A nanobody against bacterial ribosomal protein bS16

The target was bS16, a protein of the small subunit of the bacterial ribosome. The site spanned a helical stretch, several strands and neighbouring loops. All structures and effects on binding were computed, and none was tested by experiment.

Target sequence: MATTIRLTRTGAKKQPSYRVVVADSRYPRDGRHIEIIGYYNPTREPVELKINEEKALKWLRQGAQPSDTVKYLLTKAGVMEKFKASAGK

Starting nanobody: QVQLVESGGGLVQAGGSLRLSCAASGRINALYVMAWFRQAPGKEREFVAAVFYDGEAPYADSVKGRFTISRDNAKNTVFLQMNSLKPEDTAVYYCAAVRLEYSFSDAENYDYWGQGTQVTVSS

In silico complex, binder last:
Amino acid sequence: MATTIRLTRTGAKKQPSYRVVVADSRYPRDGRHIEIIGYYNPTREPVELKINEEKALKWLRQGAQPSDTVKYLLTKAGVMEKFKASAGK
Amino acid sequence: QVQLVESGGGLVQAGGSLRLSCAASGRINALYVMAWFRQAPGKEREFVAAVFYDGEAPYADSVKGRFTISRDNAKNTVFLQMNSLKPEDTAVYYCAAVRLEYSFSDAENYDYWGQGTQVTVSS
């Protein structure tokens, strides 16, 4: 089983926002997800980014693979730095 | 809905610099990541750099420190400043656009592509 962390679009077509979700990589991108770990609203000024750090770290430590954009967002939020530090290196 | 036209390619000696431009016709907004890819003869298209609407820019390891991507949202233009060019940078460079929910390093996710501009680095 491959677990991913990816964006799922929500909101209206003209005002999209995103949830940061953990999902099984075998399911469609817009399909079932396991857990919501944050929100990303790039059309807001300022840009809205909220990450539940504890949930994100839990799933990363269990081997969940973030998409390119989620990796960028988690890096902006400081989560990737904490994950690398807590990996016992 | 988005059309992309690259310019600025050419022949340059190793160690030289070039600046590529990509003019977009159509609306580019905060939902798009803009990127440059390149394709050398006999190789697959490879990711070079991407830039988010707010200016944050991930790079391929092979170009970090030498290339700078930027975007001017008011002019609908994306730039790639290429410094310290090497013969291995020789390729056709493509401007591309993808919705931010898709992986930006995977060329197969991109729906909008320019025609490409040739960069040749000699010696």

On the target, the starting design met D68, T69, Y72 and K76 in the helical region, Y18 and Y40 on the strands, P16, P42 and T43 in loops, and R29. Numbering ran sequentially along each chain, without an antibody scheme. Every mutation was made in the binder and compared with the reference, meaning the best design so far.

D54→T in CDR2 likely made a poorer binder than the reference. The aspartate had formed a salt bridge with target K76, which a neutral threonine could not replace. The variant could not be placed reliably on the target, so the lost charge pair was only an inferred cause.

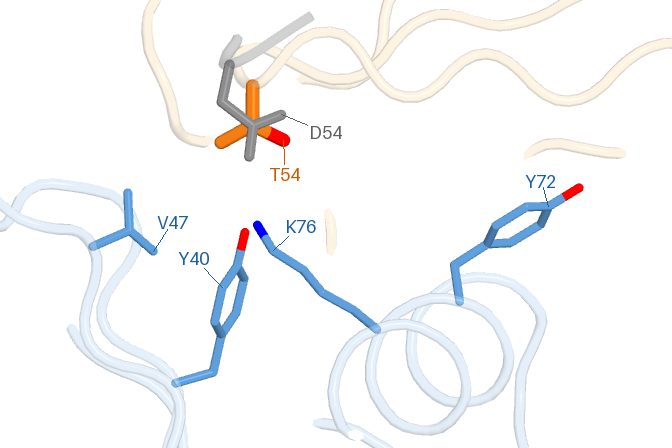
D54→T near target Y72 and K76, with the old side chain in gray, the new one in orange and target residues in blue. In every panel, a dashed line is a polar contact in that particular model; the description keeps to bonds found in a majority of the models.

Under the F104→I mutation in CDR3, interaction with the target was predicted to be disfavoured. The phenylalanine had rested against target D68. No dependable complex emerged with isoleucine, whose branched shape may have been a poor substitute for a flat ring.

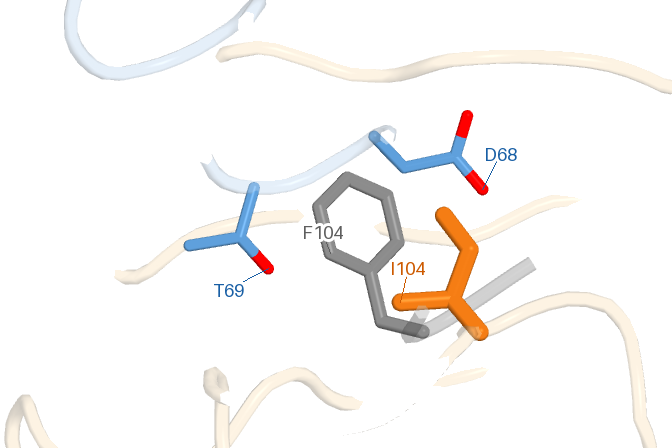
F104→I beside target D68 and T69.

The A30→D variant's predicted affinity decreased. This CDR1 alanine had lain against target T43, and the variant's binding mode was uncertain. A carboxylate is costly to shield from water, which may have counted against it at this close contact.

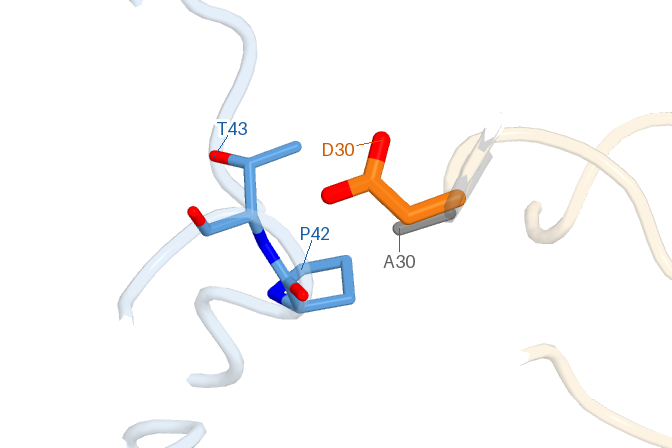
A30→D, overlaid on the reference pose, with target P42 and T43.

Within CDR3, the L100→G change lowered the expected affinity. Leucine had nestled against target Y18, Y40 and P42, while its backbone hydrogen-bonded to target T69. Glycine gave no convincing pose, probably because it removed that hydrophobic packing and loosened the loop.

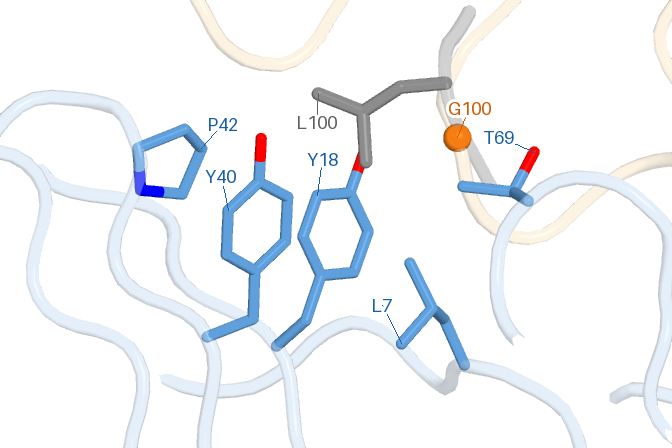
L100→G among target Y18, Y40, P42 and T69.

F52→W in CDR2 was likely a weaker binder than the reference. Phenylalanine had packed against target T69 and Y72. The model found no secure placement with tryptophan, whose double ring may have been too bulky for the space.

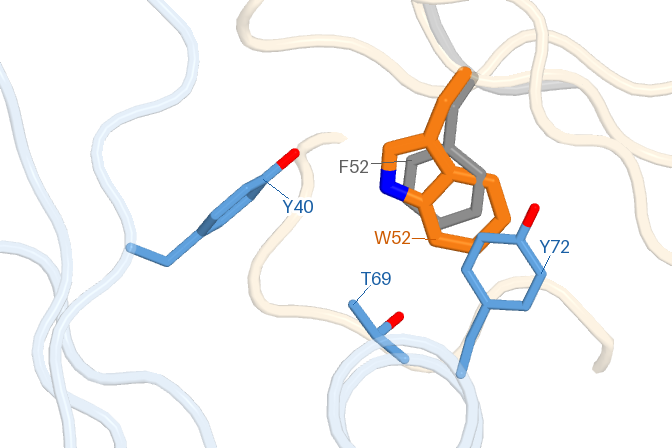
F52→W with target Y40, T69 and Y72.

With S103→L in CDR3, the modelled interaction was less favourable. Serine had touched target D68 and hydrogen-bonded to it. Leucine offered the carboxylate a larger, nonpolar neighbour with no hydroxyl, a plausible reason why the complex became uncertain.

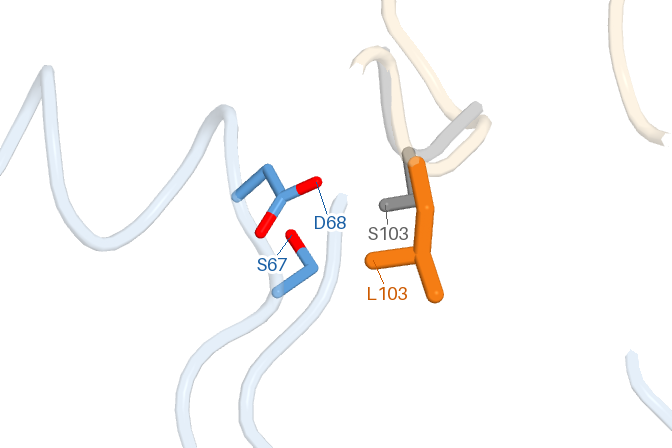
S103→L next to target S67 and D68.

The S105→L variant's computed affinity fell. This CDR3 serine had hydrogen-bonded to target D68 through both its backbone and its side chain. Leucine could not supply the side-chain bond and may have crowded the loop, though no trustworthy pose was available to show it.

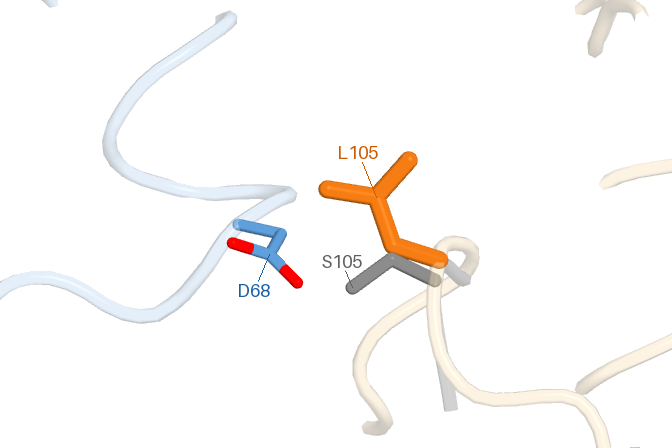
S105→L beside target D68.

The E101→L change in CDR3 reduced the predicted affinity. Glutamate had packed on target Y18 and hydrogen-bonded to it. The leucine variant's position was unresolved, suggesting that nonpolar bulk could not stand in for a carboxylate near the target's Y18 and positively charged R9.

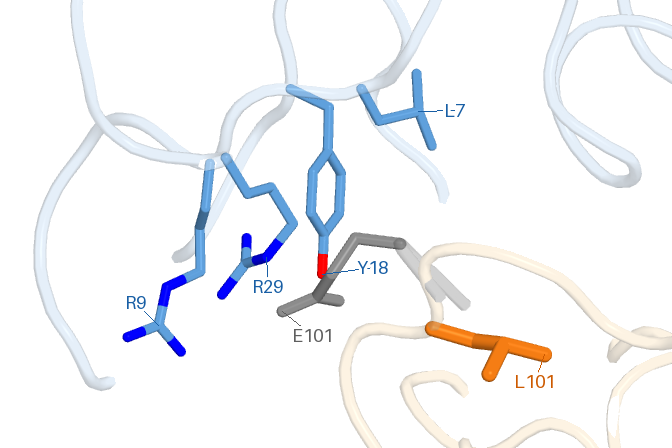
E101→L, overlaid on the reference pose, with target L7, R9, Y18 and R29.

Y102→F in CDR3 was likely on par with the reference. Tyrosine had leaned on target R29 and hydrogen-bonded to it, whereas phenylalanine only grazed target T69. The R29 contact therefore seemed dispensable, but with no gain the mutation was not kept.

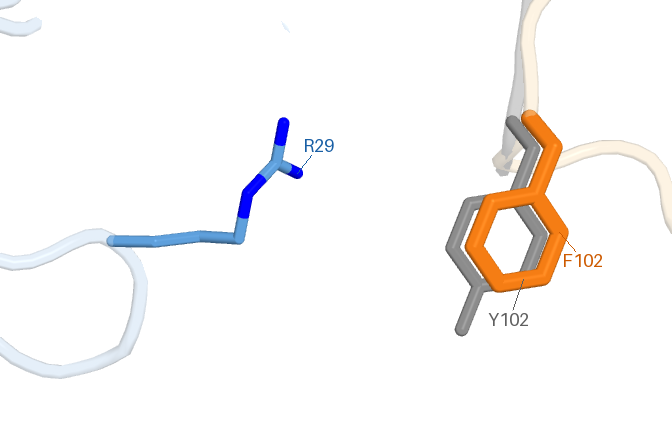
Y102→F with target R29.

Under S103→T, binding was predicted to be disfavoured. Threonine retained a hydroxyl that could in principle bond to target D68 as serine had, yet no reliable complex formed in the model. Together with the leucine result, this suggested little room for anything larger than serine.

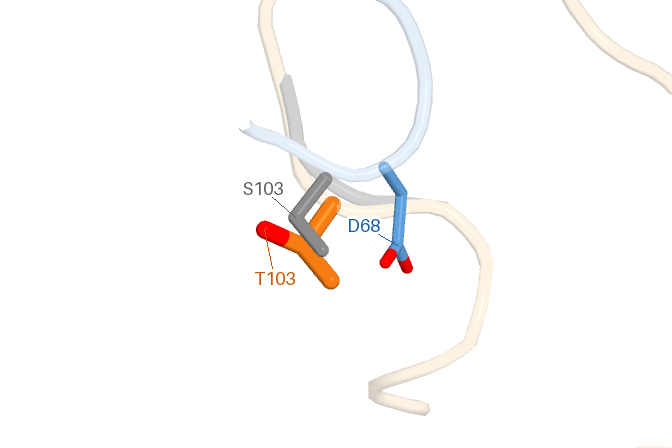
S103→T beside target D68.

The F52→K variant's expected affinity dropped. A flexible, charged chain replaced the ring that had lain against target T69 and Y72, and the pose became doubtful. Lysine presumably could not reproduce the aromatic packing.

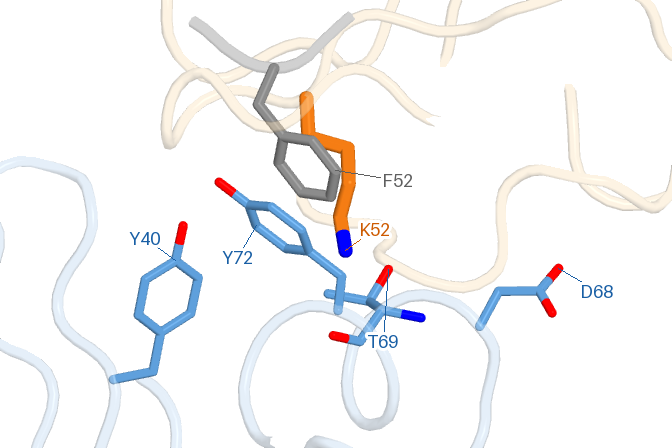
F52→K, overlaid on the reference pose, with target D68, T69 and Y72.

The F52→Y change increased the predicted affinity. Tyrosine preserved the packing on target T69 and Y72 and added hydrogen bonds to the T69 side chain and the backbone of D68 and T69. The ring apparently fitted as before, with a hydroxyl now reaching polar partners. Elsewhere, binder D54 gained packing on target Y72, binder L100 on target T69, and the binder E101 backbone bonded to target R29. Binder L31 lost touch with target Y18, and binder S105 lost both bonds to target D68. This variant became the reference.

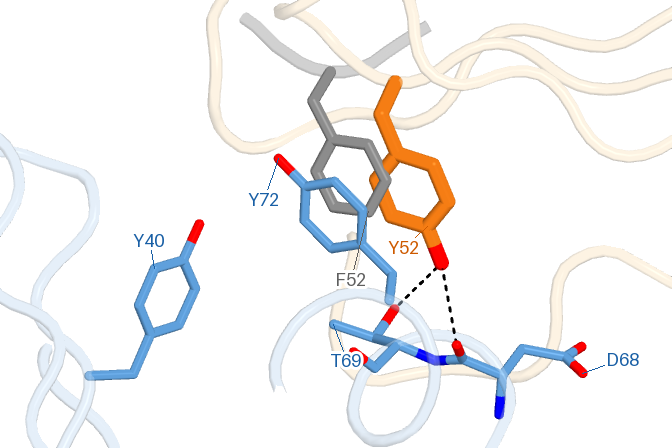
F52→Y with target Y40, D68, T69 and Y72.

Y52→S was likely a far poorer binder than the new reference. Serine had a hydroxyl but no ring to pack on target Y72 or to carry that hydroxyl out to target D68 and T69. No credible pose remained, suggesting that reach and shape mattered along with polarity.

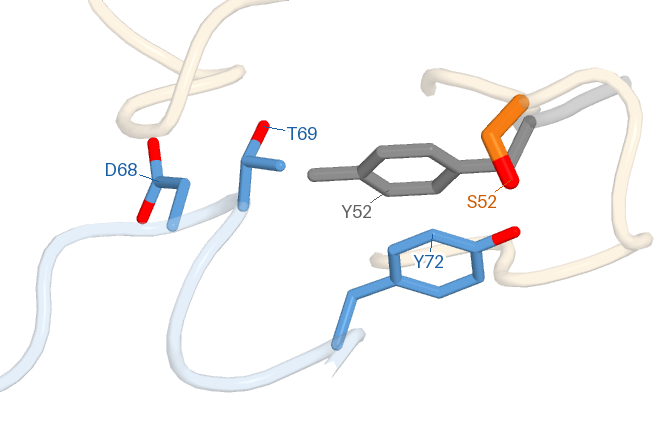
Y52→S, overlaid on the reference pose, with target D68, T69 and Y72.

Under Y52→L, the computed interaction was strongly disfavoured. Leucine lacked both the flat ring that had met target Y72 and the hydroxyl that had bonded around target T69, and its placement was unreliable. The series pointed to a need for a single aromatic ring here, ideally with a hydroxyl.

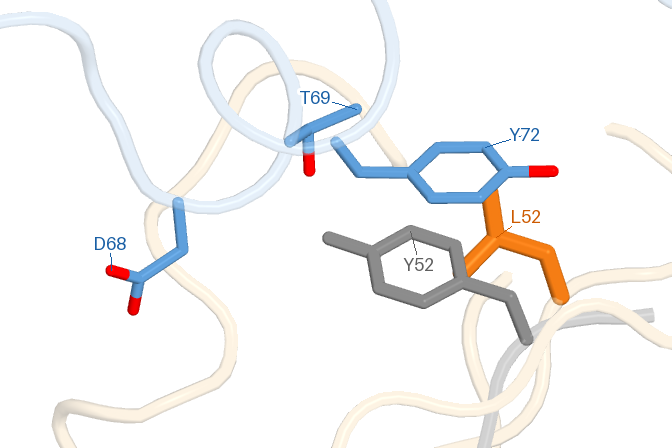
Y52→L with target D68, T69 and Y72.

The L31→Y variant's predicted affinity increased. In the reference, this CDR1 leucine had touched target P16, P42 and T43. Tyrosine kept those contacts, extended to target Q15 and Y18, and hydrogen-bonded to the P16 backbone. Aromatic rings pack well against proline, which probably helped alongside the new bond. Binder A30 also gained contact with target P42, while the binder E101 backbone lost its bond to target R29. The mutation was carried forward.

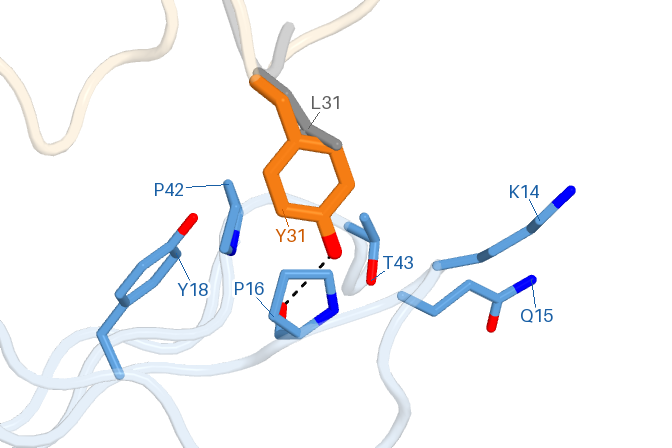
L31→Y among target Q15, P16, Y18, P42 and T43.

Within CDR2, the P58→Y change raised the modelled affinity. Proline had made no lasting contact with the target, whereas tyrosine packed on target Y72. The gain plausibly came from covering more of that ring, which binder Y52, D54 and E56 already bordered. This became the reference.

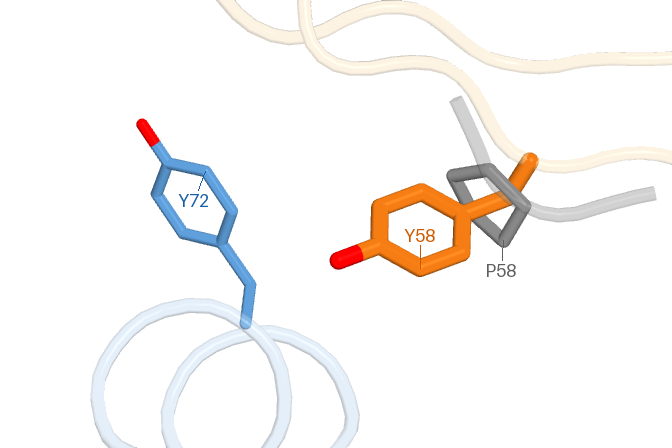
P58→Y beside target Y72.

A30→S likely bound about as well as the reference. Serine retained alanine's packing on target P42 and added a hydrogen bond to its backbone. That bond may merely have replaced one with water, and alanine was retained.

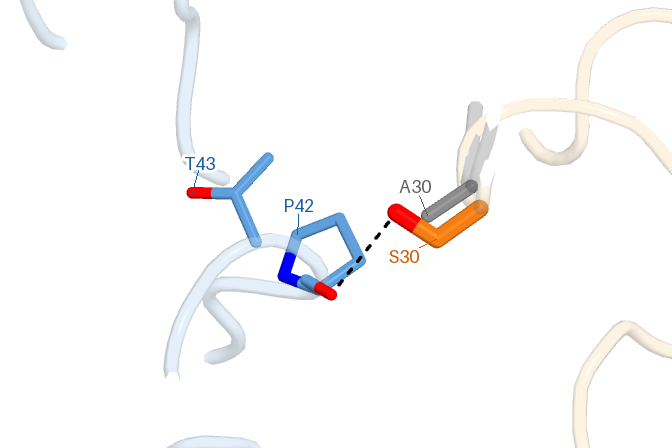
A30→S with target P42 and T43.

Under E56→V in CDR2, interaction with the target was predicted to be favoured. Both residues packed on target Y72, so the contacts alone did not explain the gain. A compact hydrophobic group may have suited the ring better than a flexible, charged one. The mutation was kept.

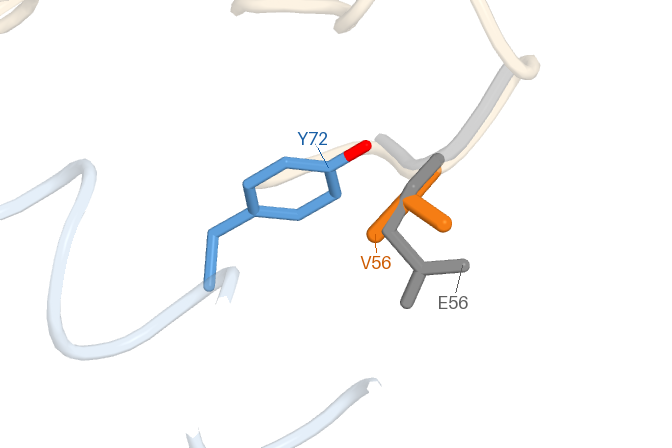
E56→V beside target Y72.

The best design overall carried L31→Y/F52→Y/E56→V/P58→Y. It had a confidently modelled interface and was predicted to bind far better than the starting nanobody.

Final nanobody: QVQLVESGGGLVQAGGSLRLSCAASGRINAYYVMAWFRQAPGKEREFVAAVYYDGVAYYADSVKGRFTISRDNAKNTVFLQMNSLKPEDTAVYYCAAVRLEYSFSDAENYDYWGQGTQVTVSS

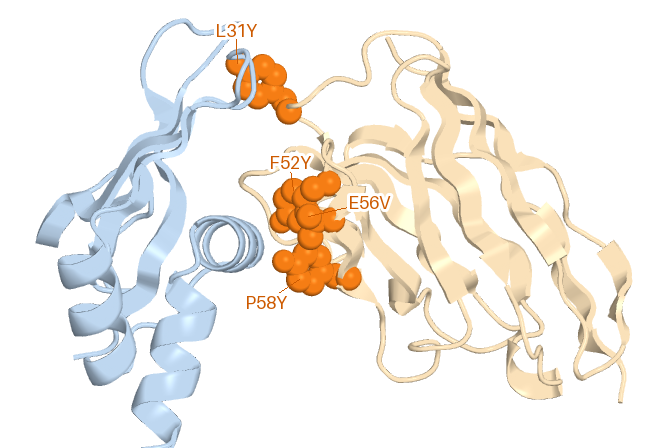
The final complex, with the target in pale blue, the binder in pale orange and the mutated side chains as orange spheres.

The predictions favoured surrounding target Y72 with binder tyrosines at 52 and 58 and valine at 56, with the Y52 hydroxyl bonding to target T69. Binder D54 completed this patch by hydrogen-bonding to target Y72 and pairing with K76. Across the site, they favoured a binder tyrosine at 31 against the proline-bearing loops, and leucine at 100 against target Y18, Y40, P42 and T69. Binder E101 supplied a carboxylate for target Y18 and, in the final model, a salt bridge to R9. Target D68 was best served by a small serine at binder position 103 and phenylalanine at 104.

The models disfavoured neutral replacements for the binder's acids at 54 and 101, aspartate at 30, glycine at 100, isoleucine at 104, larger residues at 103, leucine at 105, and oversized or nonaromatic residues at 52. Serine at 30 and phenylalanine at 102 were tolerated without predicted benefit. An extra hydrogen bond was not always enough, and the favoured tyrosines at 31 and 52 each combined theirs with ring packing.